Nanobody design against a Herbaspirillum xylose isomerase-like TIM barrel domain-containing protein

Target, the xylose isomerase-like TIM barrel domain-containing protein: MSPVLVAASAYGADLVRRVGHADLVHVVAAAGASGFEIRRELFNGAEDLPALRALLDQHKLYSVYSAPIEMFRADGKFDREQIETAMDEAQQIGARYLKVSLGHFSAASDLQSLLRFVSQAPVEVLLENDQTPQGGRLEPIVSFFSLCTGNGYAFGMTFDMGNWRWNGVDPELAARTLAPHVRYVHCKGVRDDKGRLKAVPLQAQDTDWQQPIAHFPKGILRAIEFPLVDSDLEEVTHRYVAMLAAV

Starting nanobody, numbered sequentially along the chain: EVQLQASGGGFVQPGGSLRLSCAASGANLRFYDKGWFRQAPGKEREFVSAIEGGSNGRHYYADSVKGRFTISRDNSKNTVYLQMNSLRAEDTATYYCAWSSTPNIRYSADYWGQGTQVTVSS

The predicted pose of the binder on its target:
């Protein structure tokens, strides 16, 4: 059975900001999940990160810390200050990974400053393909990993199967191309709703979402990143955890 | 190309101690989960111990070795250790180290060492 995380956004921003991540740890654990993805953008300002870590450790849950920040600024420079702040938070949480976006990467970008930073960092940084043009296109991401590998650094990736749709990238091609770098998978469906793309729950009988995962190592960490809408959050979470764990 | 070299096995009397080492080469693997498994003749490979990568650094032990074995790591040397104390005849096995990029080393691992023999006999 493969380990499944729940991204906090699955419970909706309003709920998470109202009750806080810590109050949801019990639901995630009771649902049989292996971990919880903590989302910085869902903080309400009352967070106690060491206390959150203690709860996660008590329940033996992995955590991933997701911060909506870019490694490379629009001018191509490494955004050290933002990444350092997020790294300190990830360390306080005890996160297995710090998940961030690529940003405005090009051949002129200061890759060496990033690599020096991550080589000494206490938490592994994962690049996620996001929905933006700068951070969700295949070529810049492939170029980034190629240059990291050429510099002797095995940079890891969060592969979001749904985000590729925002930039017209084939998720199967992306999975085949990027598989050596993938450490963690965000799972969601995507639907066009009145000209806007939206994340939707996966359907068990639809195997198209399973094809990208087949390129990754068995037992790769995978997360529910779609809305879990139900009056019984534990039951709905358990059902989708079981579905994702079986793939 | 990543390679794992396990060492430190040998012959020891019951109640004795051994320290196993597993060094990785070929990549920066300090964030990998690291573990030890063992296989006695005619038996399936079984989990012994693991240490998680990253800042958490949690340790796990099989019930049969808890309190007697201690896992540790030295990230600067890309090495994981298993200190085995109070050894018993039932600990006789080939010990394999395993390294995993994902936090599920019990389910699968990316790299395996060649093994080192531990024999506990009077």
């Amino acid at each position: 059975m493969s380990p499944v995380l729940v991204a906090a956004s699955a419970y909706g921003a309003d709920l998470v900001r109202r009750v806080g991540h810590a109050d949801l740890v019990h639901v995630v654990a009771a649902a049989g999940a292996s971990g919880f993805e903590i989302r910085r953008e869902l903080f309400n300002g009352a967070e106690d990160l060491p206390a959150l870590r203690a709860l996660l450790d008590q329940h033996k849950l992995y955590s991933v810390y997701s911060a909506p920040i870019e490694m490379f600024r629009a001018d191509g420079k490494f955004d050290r200050e933002q990444i350092e702040t997020a790294m300190d938070e990830a360390q306080q949480i005890g996160a297995r990974y710090l998940k961030v976006s690529l940003g405005h990467f090009s051949a002129a970008s200061d890759l060496q400053s990033l690599l020096r930073f991550v080589s000494q960092a206490p938490v592994e940084v994962l690049l996620e393909n996001d929905q933006t043009p700068q951070g969700g296109r295949l070529e810049p991401i492939v170029s980034f990993f190629s240059l990291c590998t050429g510099n002797g650094y095995a940079f890891g990736m969060t592969f979001d199967m749904g985000n590729w749709r925002w930039n017209g990238v084939d998720p199967e091609l992306a999975a085949r191309t990027l598989a050596p770098h993938v450490r963690y998978v965000h799972c969601k469906g995507v639907r066009d709703d009145k000209g806007r793309l939206k994340a939707v729950p996966l359907q068990a009988q639809d195997t198209d979402w399973q094809q990208p995962i087949a390129h990754f190592p068995k037992g790769i960490l995978r997360a529910i990143e779609f809305p879990l809408v139900d009056s019984d959050l534990e039951e709905v979470t358990h059902r989708y955890v079981a579905m994702l764990a079986a793939v | 190309e990543v390679q794992l070299q396990a060492s430190g096995g040998g012959f020891v009397q019951p109640g004795g101690s051994l320290r196993l080492s597993c060094a990785a080469s070929g990549a920066n693997l300090r964030f990998y989960d690291k573990g030890w498994f063992r296989q006695a003749p005619g038996k399936e490979r079984e989990f012994v111990s693991a240490i998680e990568g990253g800042s958490n650094g949690r340790h796990y032990y099989a019930d049969s070795v808890k309190g007697r074995f201690t896992i540790s790591r030295d990230n600067s040397k890309n090495t994981v250790y298993l200190q085995m104390n109070s050894l018993r005849a039932e600990d006789t096995a080939t010990y394999y180290c395993a390294w995993s990029s994902t936090p599920n080393i019990r389910y699968s691992a990316d790299y395996w060492g060649q093994g080192t023999q531990v024999t506990v006999s009077s």

All structures and all effects of sequence changes were inferred from computer predictions rather than measured.

Trial 1. The starting design, serving as the first parent, received E52D in CDR2 and S101K in CDR3. Binder Glu52 had rested against target Tyr62, while Ser101 had touched target Arg183 and made a backbone hydrogen bond to target Tyr97. Relative to the parent, the pair strengthened the predicted association with the target. The shorter Asp52 only grazed target Tyr62 and Arg96, and Lys101 kept just the Arg183 contact. Elsewhere, binder Asn28 reached target Gly152 and Tyr153, and binder Arg58 formed a salt bridge with target Asp57. These gains may have outweighed the contacts lost along CDR3, though neither change could be credited alone. Both were carried forward in the new parent.

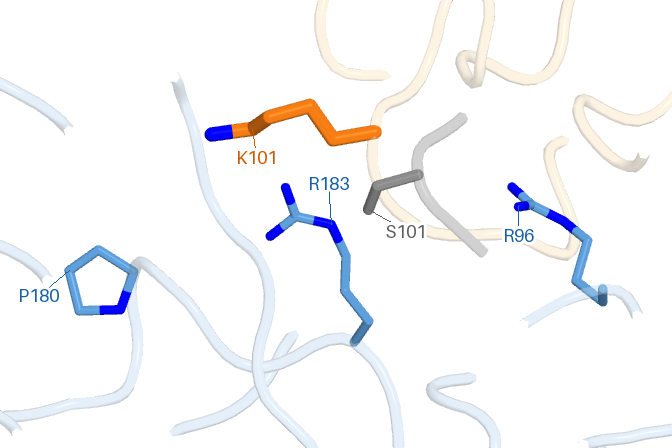
S101K with target Arg96, Pro180 and Arg183, showing the old side chain in gray, the new one in orange and the target residues in blue. Only one of the repeated predictions is pictured each time, with dashes for its possible hydrogen bonds; the text counts only contacts that most of the models share.

Trial 2. N56P replaced a CDR2 asparagine that had hydrogen-bonded to Arg53, on a target helix. When it was introduced into the parent, predicted binding declined. Pro56 scarcely reached Arg53, and binder Tyr107 lost its hydrogen bond to the backbone of target Met1. Proline has no polar side-chain group, so the missing bond to Arg53 was a likely cause. The parent was kept.

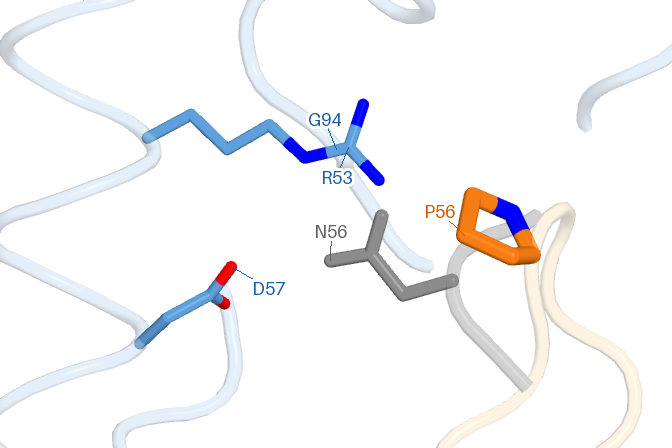
N56P with target Arg53, Asp57 and Gly94.

Trial 3. K101L changed the CDR3 lysine that lay against target Arg183. As far as binding the target went, the change was predicted to be detrimental, and it was dropped. Leu101 still lay against Arg183, while binder Asn28 lost its hydrogen bond to the backbone of target Gly152. Removing a positive charge beside an arginine might have seemed helpful, and the local contacts did not explain the decline.

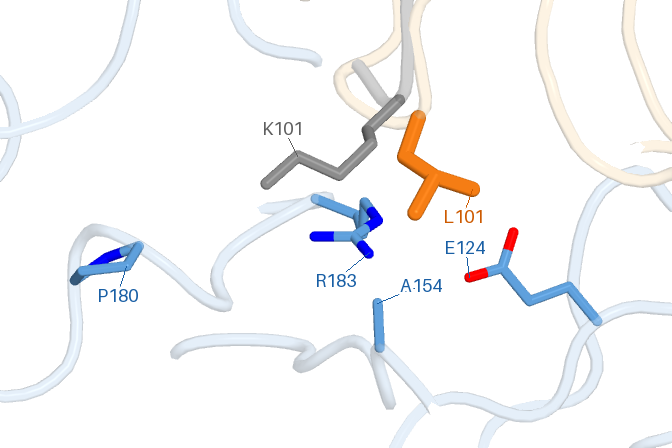
K101L with target Glu124, Ala154, Pro180 and Arg183.

Trial 4. F31W in CDR1 was combined with D52N in CDR2. Binder Phe31 had nestled against the target loop of Pro122, Val123 and Glu124, with its backbone hydrogen-bonded to target Arg96. Asp52 had only brushed target Tyr62 and Arg96. Under these changes, predicted affinity went down sharply, and the parent stood. The variant could not be placed reliably on the target, so its contacts were unknown. Tryptophan may have been too bulky for the loop, or the negative charge near Arg96 may have mattered.

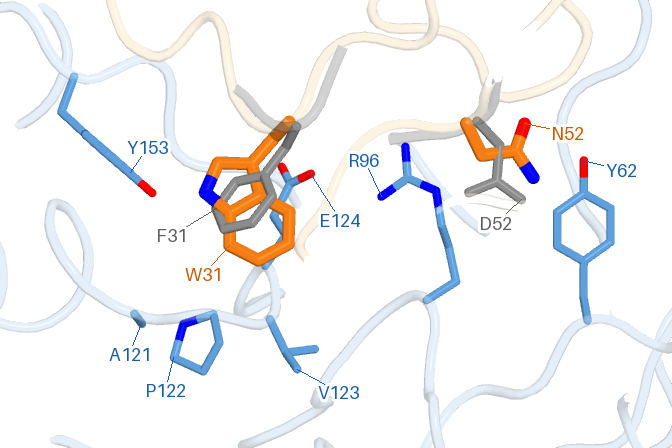
F31W and D52N, laid onto the parent's pose, with target Tyr62, Arg96, Ala121 to Glu124 and Tyr153.

Trial 5. Y107Q replaced a CDR3 tyrosine that had hydrogen-bonded to the backbone of target Met1 and leaned on target Gly219. Its effect on modelled binding was about neutral. Gln107 made both of those contacts, while a few others came and went elsewhere, which suggested that the aromatic ring was dispensable in this parent. With no clear gain, Tyr107 stayed.

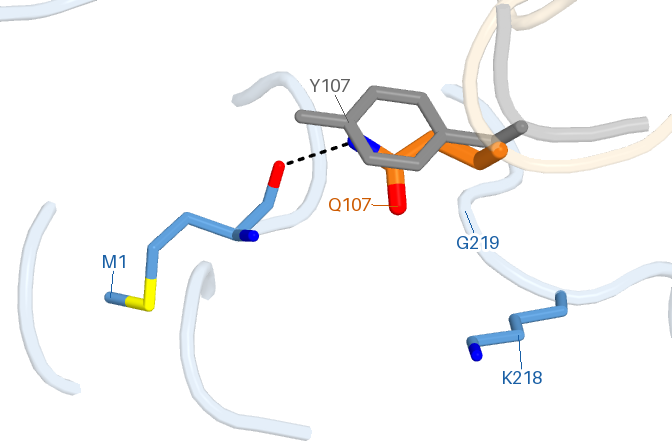
Y107Q with target Met1, Lys218 and Gly219.

Trial 6. F31Y added a hydroxyl to the CDR1 ring that sat against target Pro122, Val123 and Glu124. Relative to the parent, it weakened the computed association and was set aside. Tyr31 kept the backbone bond to target Arg96 and gained hydrogen bonds to the backbone of target Val118 and Ala121. However, it gave up the Pro122 contact, and neighboring binder Arg30 lost its own bond to Val118. The bond from binder Asn28 to target Gly152 also disappeared. The new hydrogen bonds apparently did not repay the disturbance to the ring's seating and the surrounding loop.

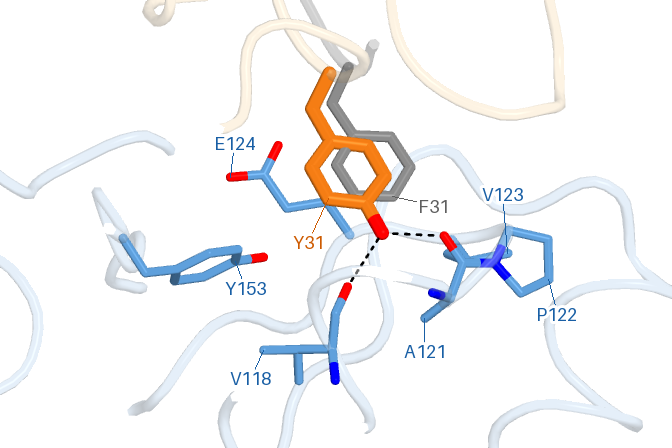
F31Y with target Val118, Ala121 to Glu124 and Tyr153.

Trial 7. D52G in CDR2 was paired with P103D in CDR3. Binder Asp52 had made glancing contact with target Tyr62 and Arg96, and Pro103 had rested on target Leu221. When both changes entered the parent, predicted binding declined steeply, and neither was kept. No dependable model of the complex emerged. Aspartate would put a charge beside a hydrophobic leucine, and both removing proline and adding glycine can loosen loops, so either change could have been responsible.

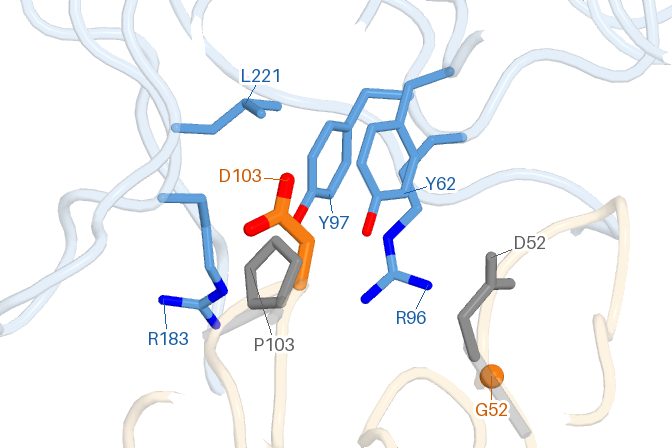
P103D and D52G with target Tyr62, Arg96, Tyr97, Arg183 and Leu221.

Trial 8. N56G removed the CDR2 side chain that hydrogen-bonded to target Arg53. For predicted binding, the change was detrimental, so Asn56 remained. Gly56 hardly touched Arg53, and the other contacts were unchanged. Flexible glycine and rigid proline had now both fallen short, which pointed to the lost asparagine amide more than to backbone stiffness.

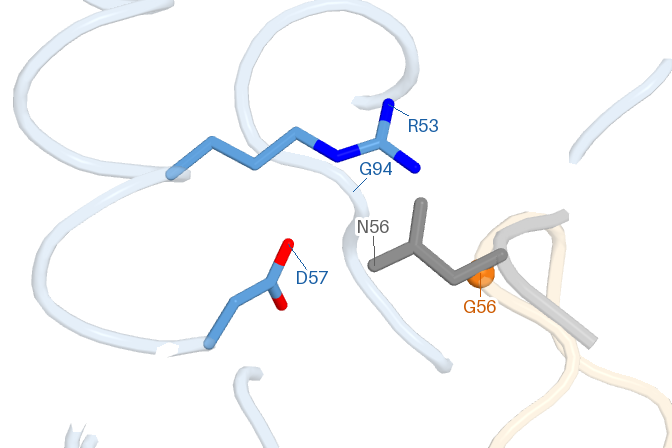
N56G with target Arg53, Asp57 and Gly94.

Trial 9. N28F in CDR1 came with K101Y in CDR3. Binder Asn28 had hydrogen-bonded to the backbone of target Gly152 and touched target Tyr153, while Lys101 had lain against target Arg183. Under the two changes, expected affinity went down greatly, and the parent was retained. The variant's placement was too uncertain for its contacts to be read. Phenylalanine cannot make asparagine's side-chain hydrogen bonds, and either new ring may have crowded the interface.

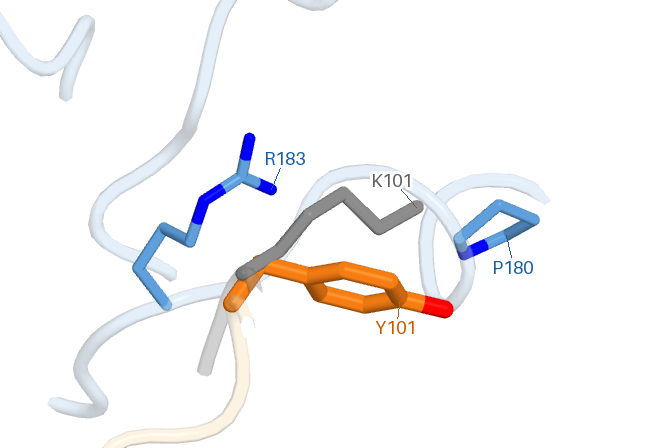
K101Y, laid onto the parent's pose, with target Pro180 and Arg183.

Trial 10. R58Y replaced the CDR2 arginine that formed a salt bridge with target Asp57 and a hydrogen bond to the backbone of target Leu61. Its effect on predicted binding was favorable. Tyr58 hydrogen-bonded to both of those partners and also packed against target Asp57 and Lys60, where the helix gives way to a loop. The backbone of binder His59 gained a hydrogen bond to Lys60, and binder Asp52 formed a salt bridge with target Arg96, although binder Arg30 drew away from target Gln120. Tyrosine probably suited this site because it added a broad packing surface while preserving the polar links. This variant became the parent.

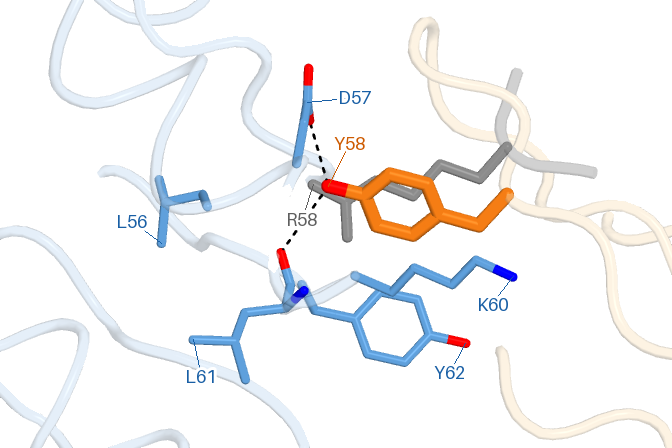
R58Y with target Leu56, Asp57, Lys60, Leu61 and Tyr62.

Trial 11. R30Y and F31R changed adjacent CDR1 residues. Binder Arg30 had hydrogen-bonded to the backbone of target Ser119 and Ala121, and Phe31 had covered target Pro122 to Glu124 while its backbone bonded to target Arg96. Relative to the parent, the pair greatly weakened the modelled association and was discarded. Tyr30 merely skimmed Pro122. Arg31 hydrogen-bonded to target Tyr153 and the backbone of target Val118 and Ala121, but of its former contacts kept only Glu124. The salt bridge from binder Asp52 to Arg96 also broke. As with F31Y, new hydrogen bonds seemed a poor substitute for phenylalanine's packing, though the loss of Arg30 may have mattered as much.

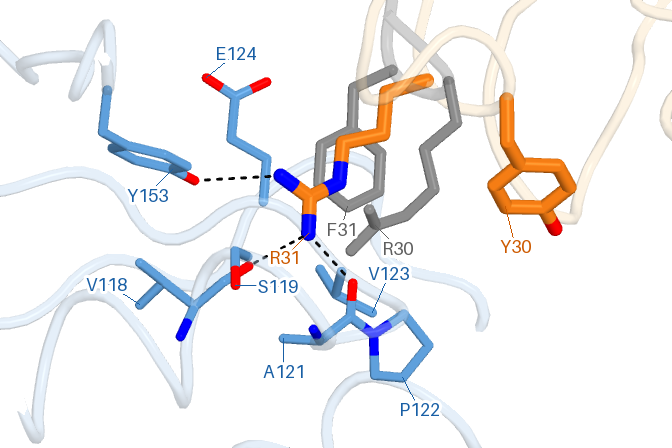
F31R and R30Y with target Val118, Ser119, Ala121 to Glu124 and Tyr153.

Trial 12. N56H in CDR2 was combined with T102Y in CDR3. In this parent, binder Asn56 hydrogen-bonded to target Arg53, Asp57 and the backbone of Gly94, while Thr102 touched target Arg183. When the changes were introduced, computed binding declined markedly, and the parent stood. His56 lay against Arg53 and Asp57 but kept only the hydrogen bond to Arg53. Tyr102 contacted target Arg183 and Pro217, while binder Asn104 lost its hold on target Gly219 and binder Tyr107 left target Lys218. The larger side chains may have disrupted both the polar network in CDR2 and the seating of CDR3, in unknown proportions.

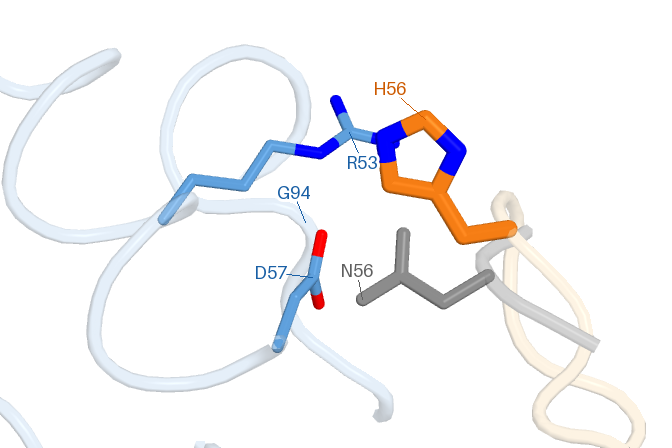
N56H with target Arg53, Asp57 and Gly94.

Trial 13. Y58R restored the original CDR2 arginine, alongside S108Q in CDR3. Binder Tyr58 had engaged target Asp57, Lys60 and Leu61, whereas Ser108 had only grazed target Pro217 and Lys218. As far as predicted binding went, the pair was strongly detrimental, and it was not adopted. Arg58 regained its salt bridge to Asp57 and bonded to the Leu61 backbone, but the ring's packing was gone, as was the bond from binder His59 to Lys60. Gln108 remained peripheral, and binder Tyr107 lost contact with Lys218. Given trial 10, removing the tyrosine probably explained part of the drop, and S108Q may have added to it.

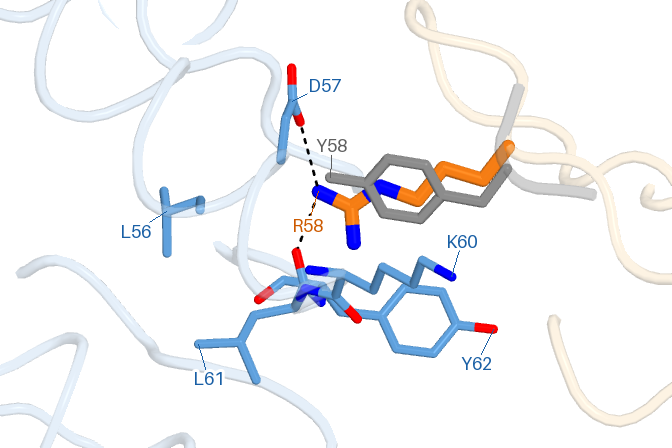
Y58R with target Leu56, Asp57, Lys60, Leu61 and Tyr62.

Trial 14. F31Y in CDR1 was paired with P103V in CDR3. Binder Phe31 had lain along target Pro122 to Glu124, and Pro103 had sat among target Tyr62, Tyr97 and Leu221. Under these changes, predicted affinity went down, and the parent was kept. Tyr31 again traded the Pro122 contact for hydrogen bonds to the backbone of target Val118 and Ala121. Val103 retained proline's partners and also reached target Arg96. Since F31Y alone had been unfavorable, it could have accounted for the decline, leaving the effect of valine unresolved.

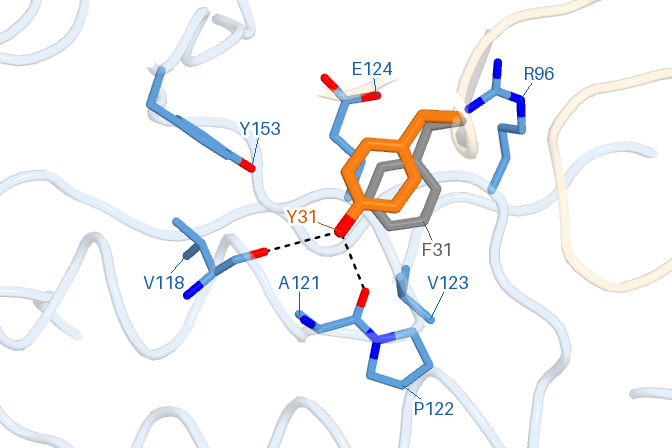
F31Y with target Arg96, Val118, Ala121 to Glu124 and Tyr153.

The best design overall came from trial 10 and carried E52D, R58Y and S101K. Its interface was modelled with confidence, and its predicted binding was far better than that of the starting nanobody.

Final sequence: EVQLQASGGGFVQPGGSLRLSCAASGANLRFYDKGWFRQAPGKEREFVSAIDGGSNGYHYYADSVKGRFTISRDNSKNTVYLQMNSLRAEDTATYYCAWSKTPNIRYSADYWGQGTQVTVSS

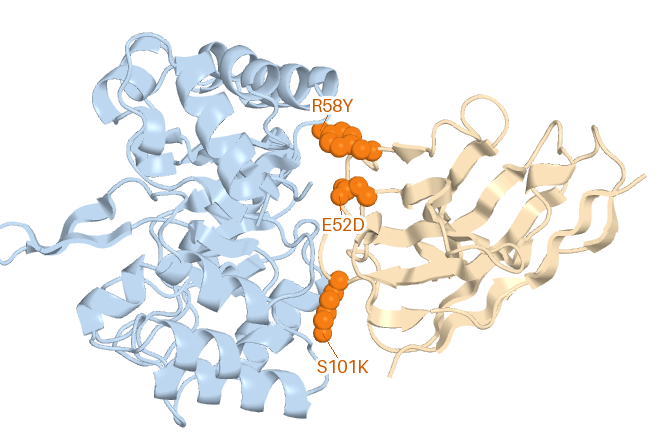
The whole final complex, with the target in pale blue, the binder in pale orange and the side chains that differ from the start as orange spheres.

In CDR2, the predictions favored tyrosine at binder position 58, where it both packed and hydrogen-bonded around target Asp57, Lys60 and Leu61. This was the only gain traced to a single change. They also favored asparagine at 56, bonded to target Arg53. In CDR1, they preferred phenylalanine at 31 against target Pro122 to Glu124, with binder Arg30 bonding to the target backbone nearby. Binder Asp33 and Asp52 supplied negative charges for target Arg96, although Asp33 was never varied and Asp52 never changed alone.

In CDR3, lysine was preferred to leucine at 101, despite the like charge of target Arg183. The favored design kept a small threonine at 102, a compact nonpolar proline at 103 against target Tyr62, Tyr97 and Leu221, and Asn104 on target Gly219. Position 107 tolerated glutamine as well as tyrosine. The predictions argued against tyrosine at 31 and against proline or glycine at 56. Less certainly, because these changes came in pairs, they disfavored tryptophan or arginine at 31, aromatic rings at 28, 30, 56, 101 or 102, loss of the acid at 52 and a negative charge at 103.